# Fitting a helical minibinder to a Fur family regulator

A surface that mixes oily and charged groups asks two things of a binder: cover the hydrocarbon, and leave polar atoms with either a partner or access to water. This site on a Fur family transcriptional regulator from Thermodesulfobacterium posed that problem, with aromatic and aliphatic side chains lying among lysines, arginine, glutamate and exposed backbone.

Target sequence: MRHGGWCWKKHGFKECGLRKTQAREALIKLLSQTEGHLTAEEIFWKLKEVLPGIGLATVYRTLELLTQLGIIKKLDFQEGKARFEFIKQEERDHHHLICKVCGKIINYPPSEEYQVLKDLTQKIEQDFDFKVETLEIQAYGVCKDCKKP

Starting binder sequence: GDDDEDITDEDIEDFYELVRNFNTIYRIVIQAQGLTRLEDIERLRDKLLYHFFGMTFEEFRRLIRRFMKHERFREMLARLQ

Structure prediction before any mutation:
């Protein structure tokens, strides 16, 4: 028996994953249009607005699959919950500033505006004979709102 | 052949929805990831078909050819753009 045959004919499109297509499509649309870093719970609440019958387990399974496929990226900011964002091929250097007081996450722009990071990358490659494929900076501190007296 | 005689209106609607969903996701991911190289685009196609729908690209093409024999499917597909 070959699964390379007519899966829909043998098992129906639902068993070939068709019944989950709405969740995948909606999640991909949501994340492709969002600049923020959403938790699974935040994604779930937003998806319920367009798919009222969606369950949280379906959201987690979909996020896991999309992460495995390299469509989205799972982020750990040491807050006990994973956050997710869409992967863009041109964004190799992606940096975050994390406020330890309020939890705000600020996207730091791509490295092309920050020549210093390019210089650091070159120095690393020279000093260690190492090819840098990605450089990601996570800075933990206190945001402007939280450091006010 | 004999497989064409077994294709129902429900099968046509189900396969059309699969094609619509695949095309929608495929276009969004290509655009959002900024894919421009053919090999990257084809690799994405193969990953989506396999992991979302359980089929290879060759199987997908065979299904398209079979369903293209049906006027209703051709009419529905024309609405995809």
């Amino acid at each position: 028996m070959r699964h390379g045959g007519w899966c829909w004919k043998k098992h129906g499109f639902k068993e070939c994953g068709l019944r989950k297509t709405q969740a995948r499509e909606a999640l991909i649309k949501l994340l492709s249009q969002t600049e923020g870093h959403l938790t699974a719970e935040e994604i779930f609440w937003k998806l319920k607005e367009v798919l009222p019958g969606i369950g949280l387990a379906t959201v987690y399974r979909t996020l896991e699959l999309l992460t495995q496929l390299g469509i989205i990226k799972k982020l750990d900011f040491q807050e006990g919950k994973a956050r997710f964002e869409f992967i863009k091929q041109e964004e190799r250097d992606h940096h975050h500033l994390i406020c330890k007081v309020c939890g705000k996450i600020i996207n730091y722009p791509p490295s092309e505006e920050y020549q210093v990071l390019k210089d650091l990358t070159q120095k690393i490659e020279q000093d260690f004979d190492f090819k840098v494929e990605t450089l990601e900076i996570q800075a933990y501190g206190v945001c402007k709102d939280c450091k006010k007296p | 052949g004999d497989d064409d005689e077994d294709i129902t209106d429900e099968d046509i609607e189900d396969f059309y929805e699969l094609v619509r969903n695949f095309n929608t996701i495929y276009r969004i991911v290509i655009q959002a990831q900024g894919l421009t190289r053919l090999e990257d685009i084809e690799r994405l196609r193969d990953k989506l078909l396999y992991h979302f729908f359980g089929m290879t690209f060759e199987e997908f093409r065979r299904l398209i050819r079979r369903f293209m024999k049906h006027e209703r499917f051709r009419e529905m597909l024309a609405r995809l753009q």

The 81-residue binder laid helix 1 along the site, with helices 2 and 3 also reaching the target. Each candidate made one substitution in the best design so far. Every structure and binding outcome here was computed, not measured.

## Candidate 1: F67M

F67M scored about level with the starting design and was not kept. In binder helix 3, F67 had rested against target W8, whereas methionine found no lasting partner. The pose shifted, and binder Q33 lost its backbone hydrogen bond to target Q89. Those losses apparently mattered little or were offset.

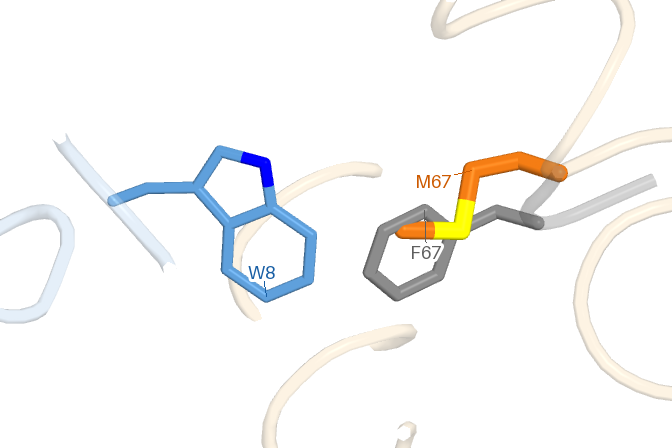
F67M near target W8, with the old side chain gray, the new one orange and the target's residues blue. Each close-up shows one of several predicted models, with close polar atoms joined by dashes; the text goes by what most predictions agree on, which may be fewer bonds.

## Candidate 2: L48F

L48F was computed to be unfavorable and was dropped. The leucine in binder helix 2 had only grazed target I71, and with phenylalanine the complex could not be modelled with confidence. The ring may have been too bulky, but there were no reliable contacts to confirm that.

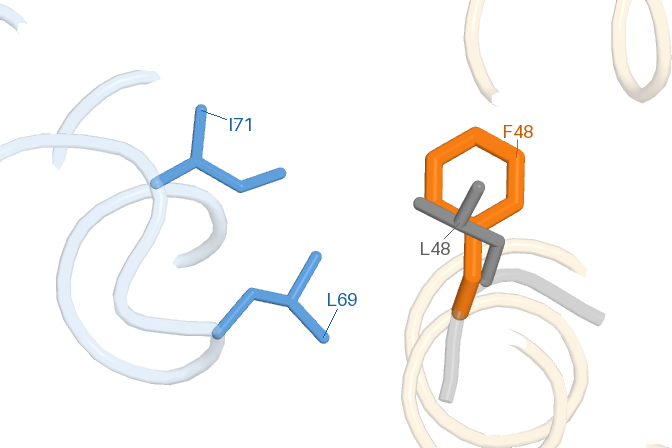
L48F with target L69 and I71.

## Candidate 3: H51L

H51L left predicted affinity about the same, so histidine stayed. This helix 2 residue had leaned on target L69. Leucine also reached target L65 and R24, hydrogen bonding to the latter through its backbone, while binder Q33 gained a hydrogen bond to the backbone of target I87. Leucine suited these nonpolar neighbors, yet the broader contact brought no clear advantage.

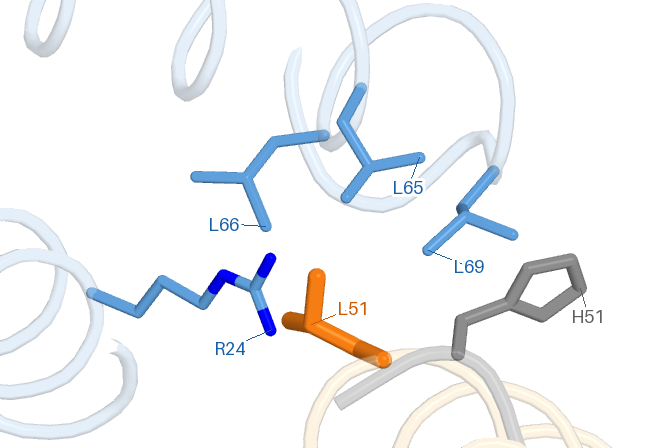
H51L among target R24, L65, L66 and L69.

## Candidate 4: D11E

D11E came out ahead in the prediction and became the best design so far. The substitution lengthened an acidic side chain in binder helix 1, but both versions merely brushed target F13. Elsewhere, binder F53 gained contact with target G17. These contacts did little to explain the gain, though glutamate's greater preference for helices may have contributed.

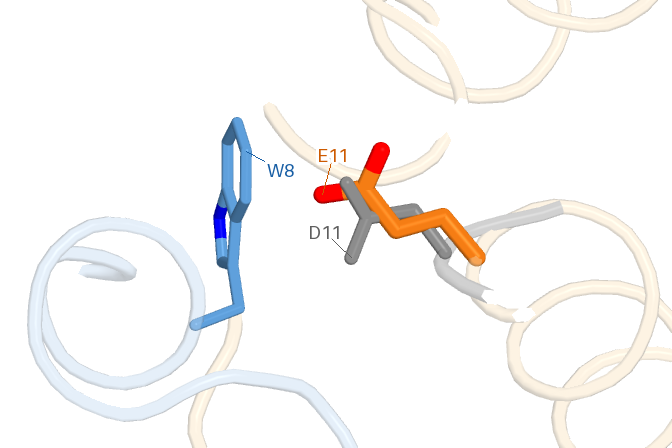
D11E near target W8.

## Candidate 5: A32K

With A32K, predicted affinity increased greatly, and the substitution was carried forward alongside D11E. Alanine in binder helix 1 had touched target F86; lysine kept that contact and extended to target S32. Binder D14 also gained a salt bridge with target K14, and binder L35 settled against target Q89.

The lysine formed no salt bridge itself. Its long hydrocarbon stem plausibly covered surface that alanine could not reach, while letting the charged tip remain in water.

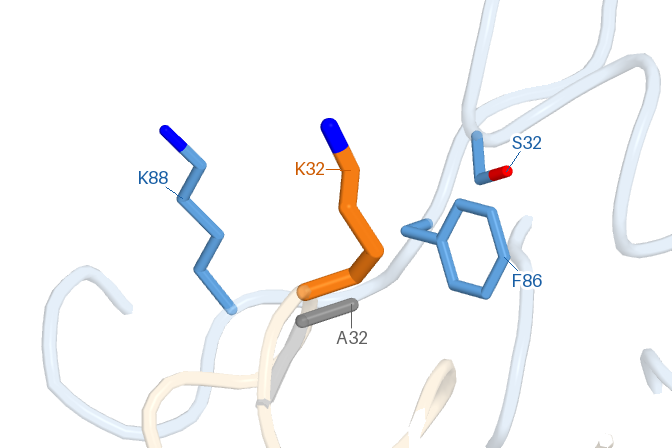
A32K with target S32, F86 and K88.

## Candidate 6: I25N

I25N was predicted to destabilize the complex severely and was discarded. From the middle of binder helix 1, isoleucine had fitted against target R24, E25 and I28. Asparagine retained only I28, and a new contact between binder F52 and that same residue did not compensate. The likely cost was placing a polar amide, with no hydrogen bond to the target, where hydrocarbon had been.

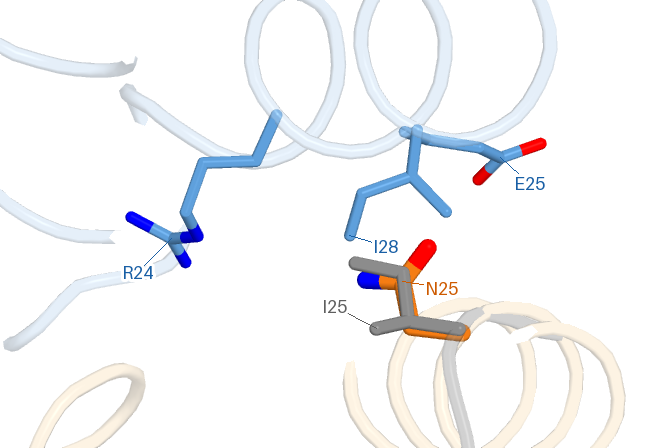
I25N beside target R24, E25 and I28.

## Candidate 7: L35G

L35G scored below the best design so far and was set aside. Leucine, in the binder loop after helix 1, had lain against target Q89, which glycine scarcely reached. Binder F52 also lost target L69, and binder R66 came close to the similarly charged target K9. Removing the side chain probably sacrificed packing and loosened the loop.

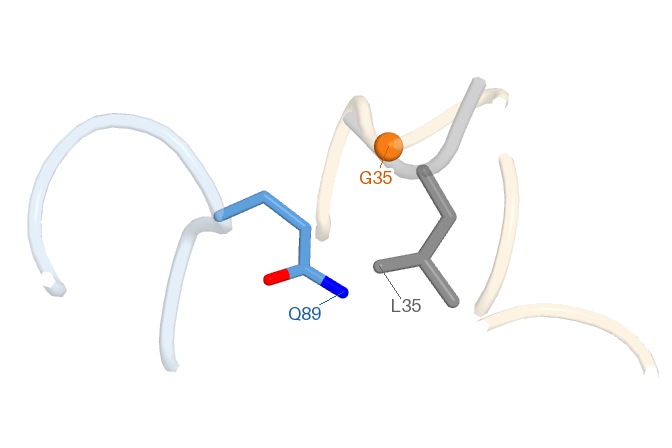
L35G next to target Q89.

## Candidate 8: H70R

H70R was computed to be roughly neutral and was not adopted. Neither histidine nor arginine in this binder loop engaged the target consistently, so the added positive charge had no evident partner.

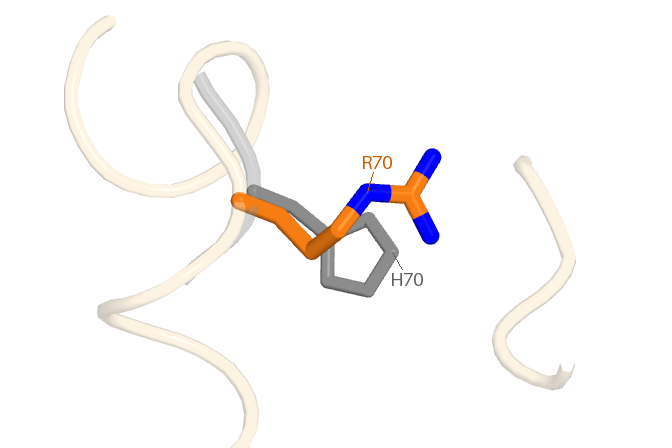
H70R, with no target residue close enough to be drawn.

## Candidate 9: F52R

Predicted affinity decreased sharply with F52R, and phenylalanine was retained. From binder helix 2, F52 had nestled among target R24, L65, L66 and L69, with its backbone hydrogen bonded to R24. The arginine variant gave no trustworthy binding pose. A positive charge was presumably a poor match for a cluster of leucines bordered by another arginine.

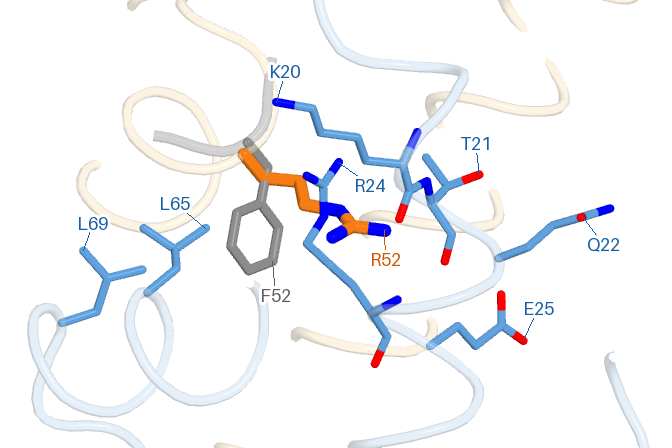
F52R laid onto the earlier design's pose, with target K20, T21, Q22, R24, E25, L65 and L69.

## Candidate 10: R20Y

R20Y came out far behind in the prediction and was rejected. Arginine in binder helix 1 had formed a salt bridge with target E25, which the uncharged tyrosine hardly contacted. Neighboring binder N21 also lost its hydrogen bonds to target E25 and the backbone of target T21. Binder E17 moved away from the like-charged E25, but any relief was insufficient. The salt bridge seemed to hold a small polar network together.

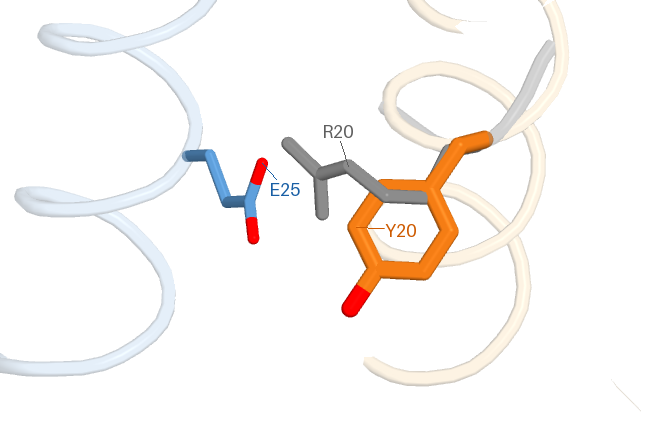
R20Y beside target E25.

## Candidate 11: I25F

I25F scored about even with the best design so far, which kept its isoleucine. Phenylalanine preserved contact with target R24 and I28, gave up E25, and reached L66 and I71. Binder V29 gained target I28, while binder E59 lost target G5. Together with I25N, this suggested that position 25 needed a sizable hydrophobic group but allowed more than one shape.

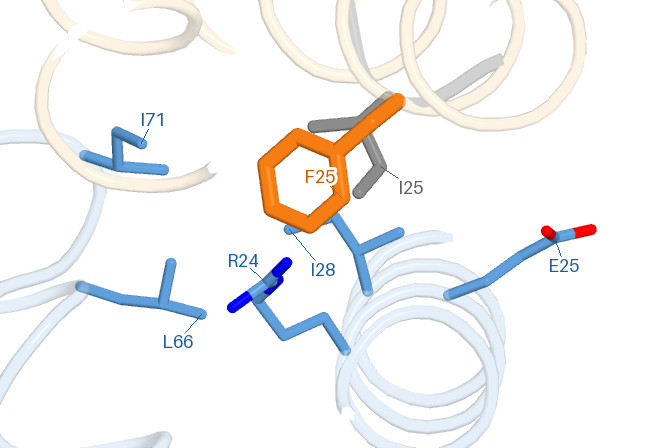
I25F among target R24, E25, I28, L66 and I71.

## Candidate 12: D6P

D6P made no clear difference to predicted affinity and was left out. Neither residue, in the loop before binder helix 1, held on to the target. Binder D2 gained a salt bridge with target K9, but binder R62 also approached that lysine, so attraction and repulsion may have cancelled.

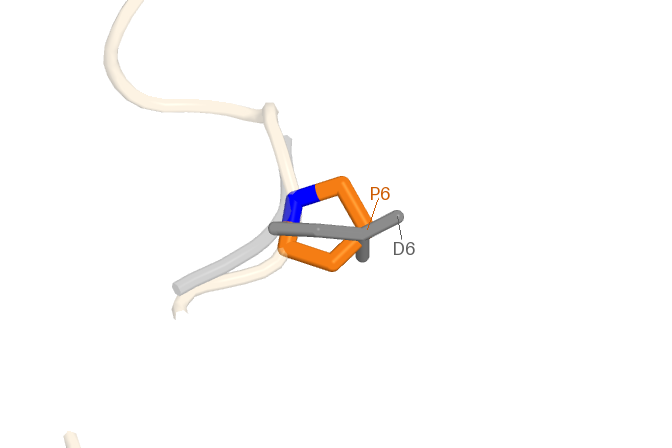
D6P, with no target residue near enough to show.

## Candidate 13: K47E

K47E was predicted to destabilize the complex, so lysine remained. In binder helix 2, K47 had hydrogen bonded to the backbone of target L69, a residue that glutamate only skimmed. Lysine can donate a hydrogen bond to a backbone carbonyl and charged glutamate cannot, which probably accounted for the decline.

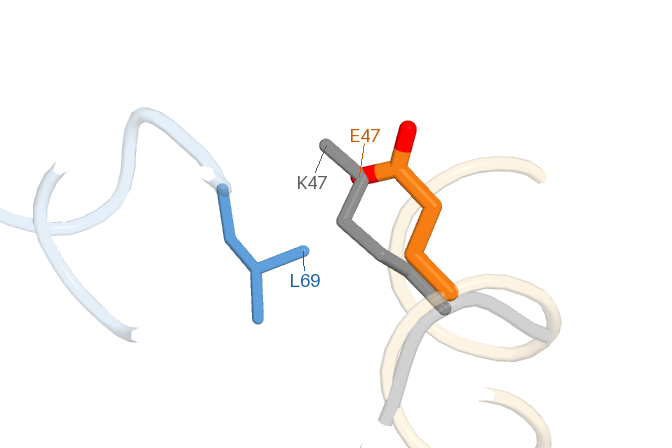
K47E near target L69.

## Candidate 14: D14E

With D14E, predicted affinity was essentially unchanged, and aspartate stayed. D14 in binder helix 1 had contacted target F13, K14 and L18, forming a salt bridge with K14. Glutamate kept F13 and L18 but lost K14, as did binder E10. Those salt bridges appeared dispensable, perhaps because water competes well for exposed charges.

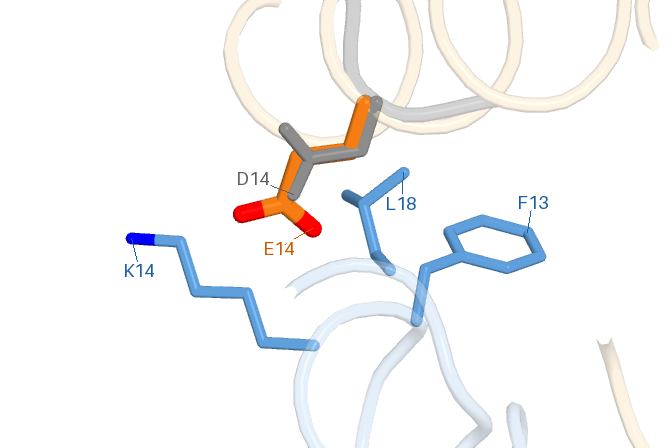
D14E with target F13, K14 and L18.

## Candidate 15: N21S

N21S was computed to be favorable and joined D11E and A32K in the best design so far. Asparagine in binder helix 1 had hydrogen bonded to target E25 and the backbone of target T21. Serine kept both partners, now bonding to the T21 side chain. Its compact hydroxyl may have fitted this polar spot more easily.

The surroundings adjusted too. Binder V29 gained target I28, binder I25 lost target R24, binder F53 lost target G17, and binder R66 approached the like-charged target K9.

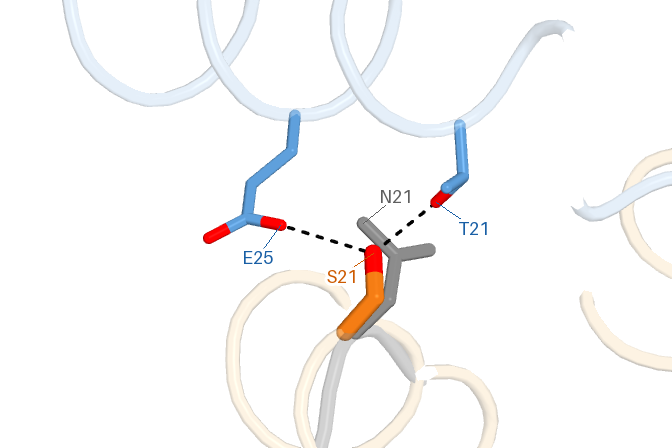
N21S with target T21 and E25.

## Candidate 16: E58D

E58D came out about even in the prediction and was not carried forward. Shortening this side chain in binder helix 3 preserved its charge, and neither version had a persistent partner on the target.

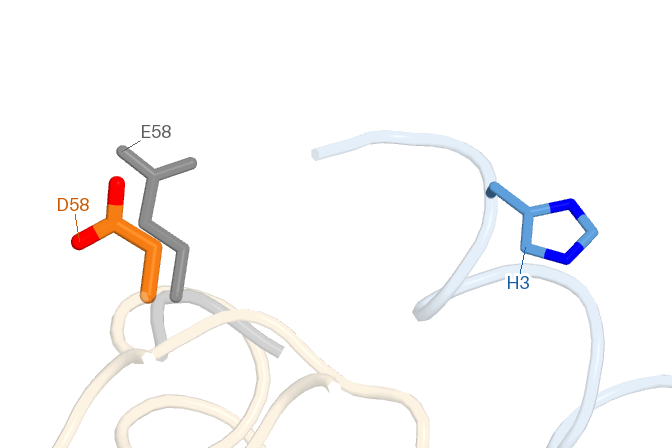
E58D near target H3.

## Candidate 17: E59W

E59W scored much the same as the best design so far and was not taken up. Glutamate in binder helix 3 had made glancing contact with target G4, G5 and W6, while tryptophan lay against G5. That glycine sat in a loop and probably offered little for a large ring to grip.

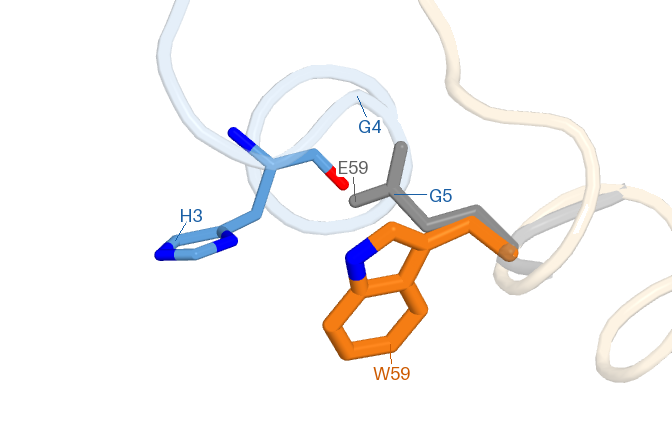
E59W with target H3, G4 and G5, the old binder laid onto the new pose.

## The final design

The best design overall was candidate 15, carrying D11E, N21S and A32K, all in helix 1. It scored far above the start, and its interface was predicted with confidence. In this model, binder E11 rested against target W8.

Final binder sequence: GDDDEDITDEEIEDFYELVRSFNTIYRIVIQKQGLTRLEDIERLRDKLLYHFFGMTFEEFRRLIRRFMKHERFREMLARLQ

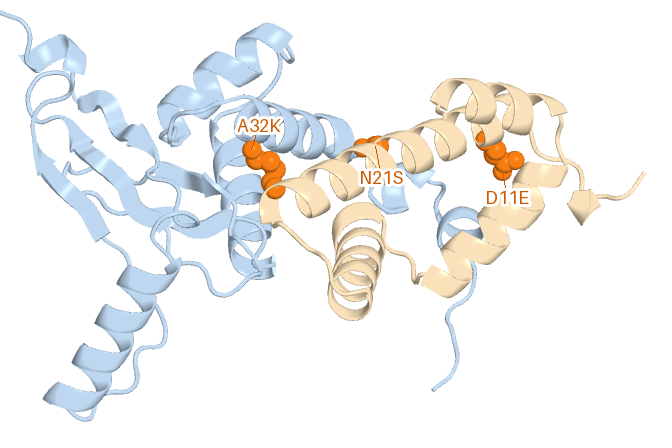
The whole final complex, with the target pale blue, the binder pale orange and side chains that differ from the start as orange spheres.

## What this target wants from a binder

The predictions favored a hydrophobic center: isoleucine or phenylalanine at binder position 25 against target I28, and phenylalanine at 52 among target L65, L66 and L69. Beside it, they favored arginine at 20 to pair with target E25, and serine at 21 to link target T21 and E25.

Toward the edges, the preferred binder residues were lysine at 32 over target S32 and F86, leucine at 35 against target Q89, lysine at 47 for the target L69 backbone, and glutamate at 11. Binder F15 and L18 also covered target F13, and binder Q33 hydrogen bonded to target backbone, although these positions were never varied.

The predictions argued most strongly against asparagine at binder position 25, arginine at 52 and losing the salt bridge at 20. They also disfavored phenylalanine at 48, glycine at 35 and charge reversal at 47. The substitutions tried at 6, 14, 51, 58, 59, 67 and 70 changed little, and added contact alone did not reliably increase predicted affinity.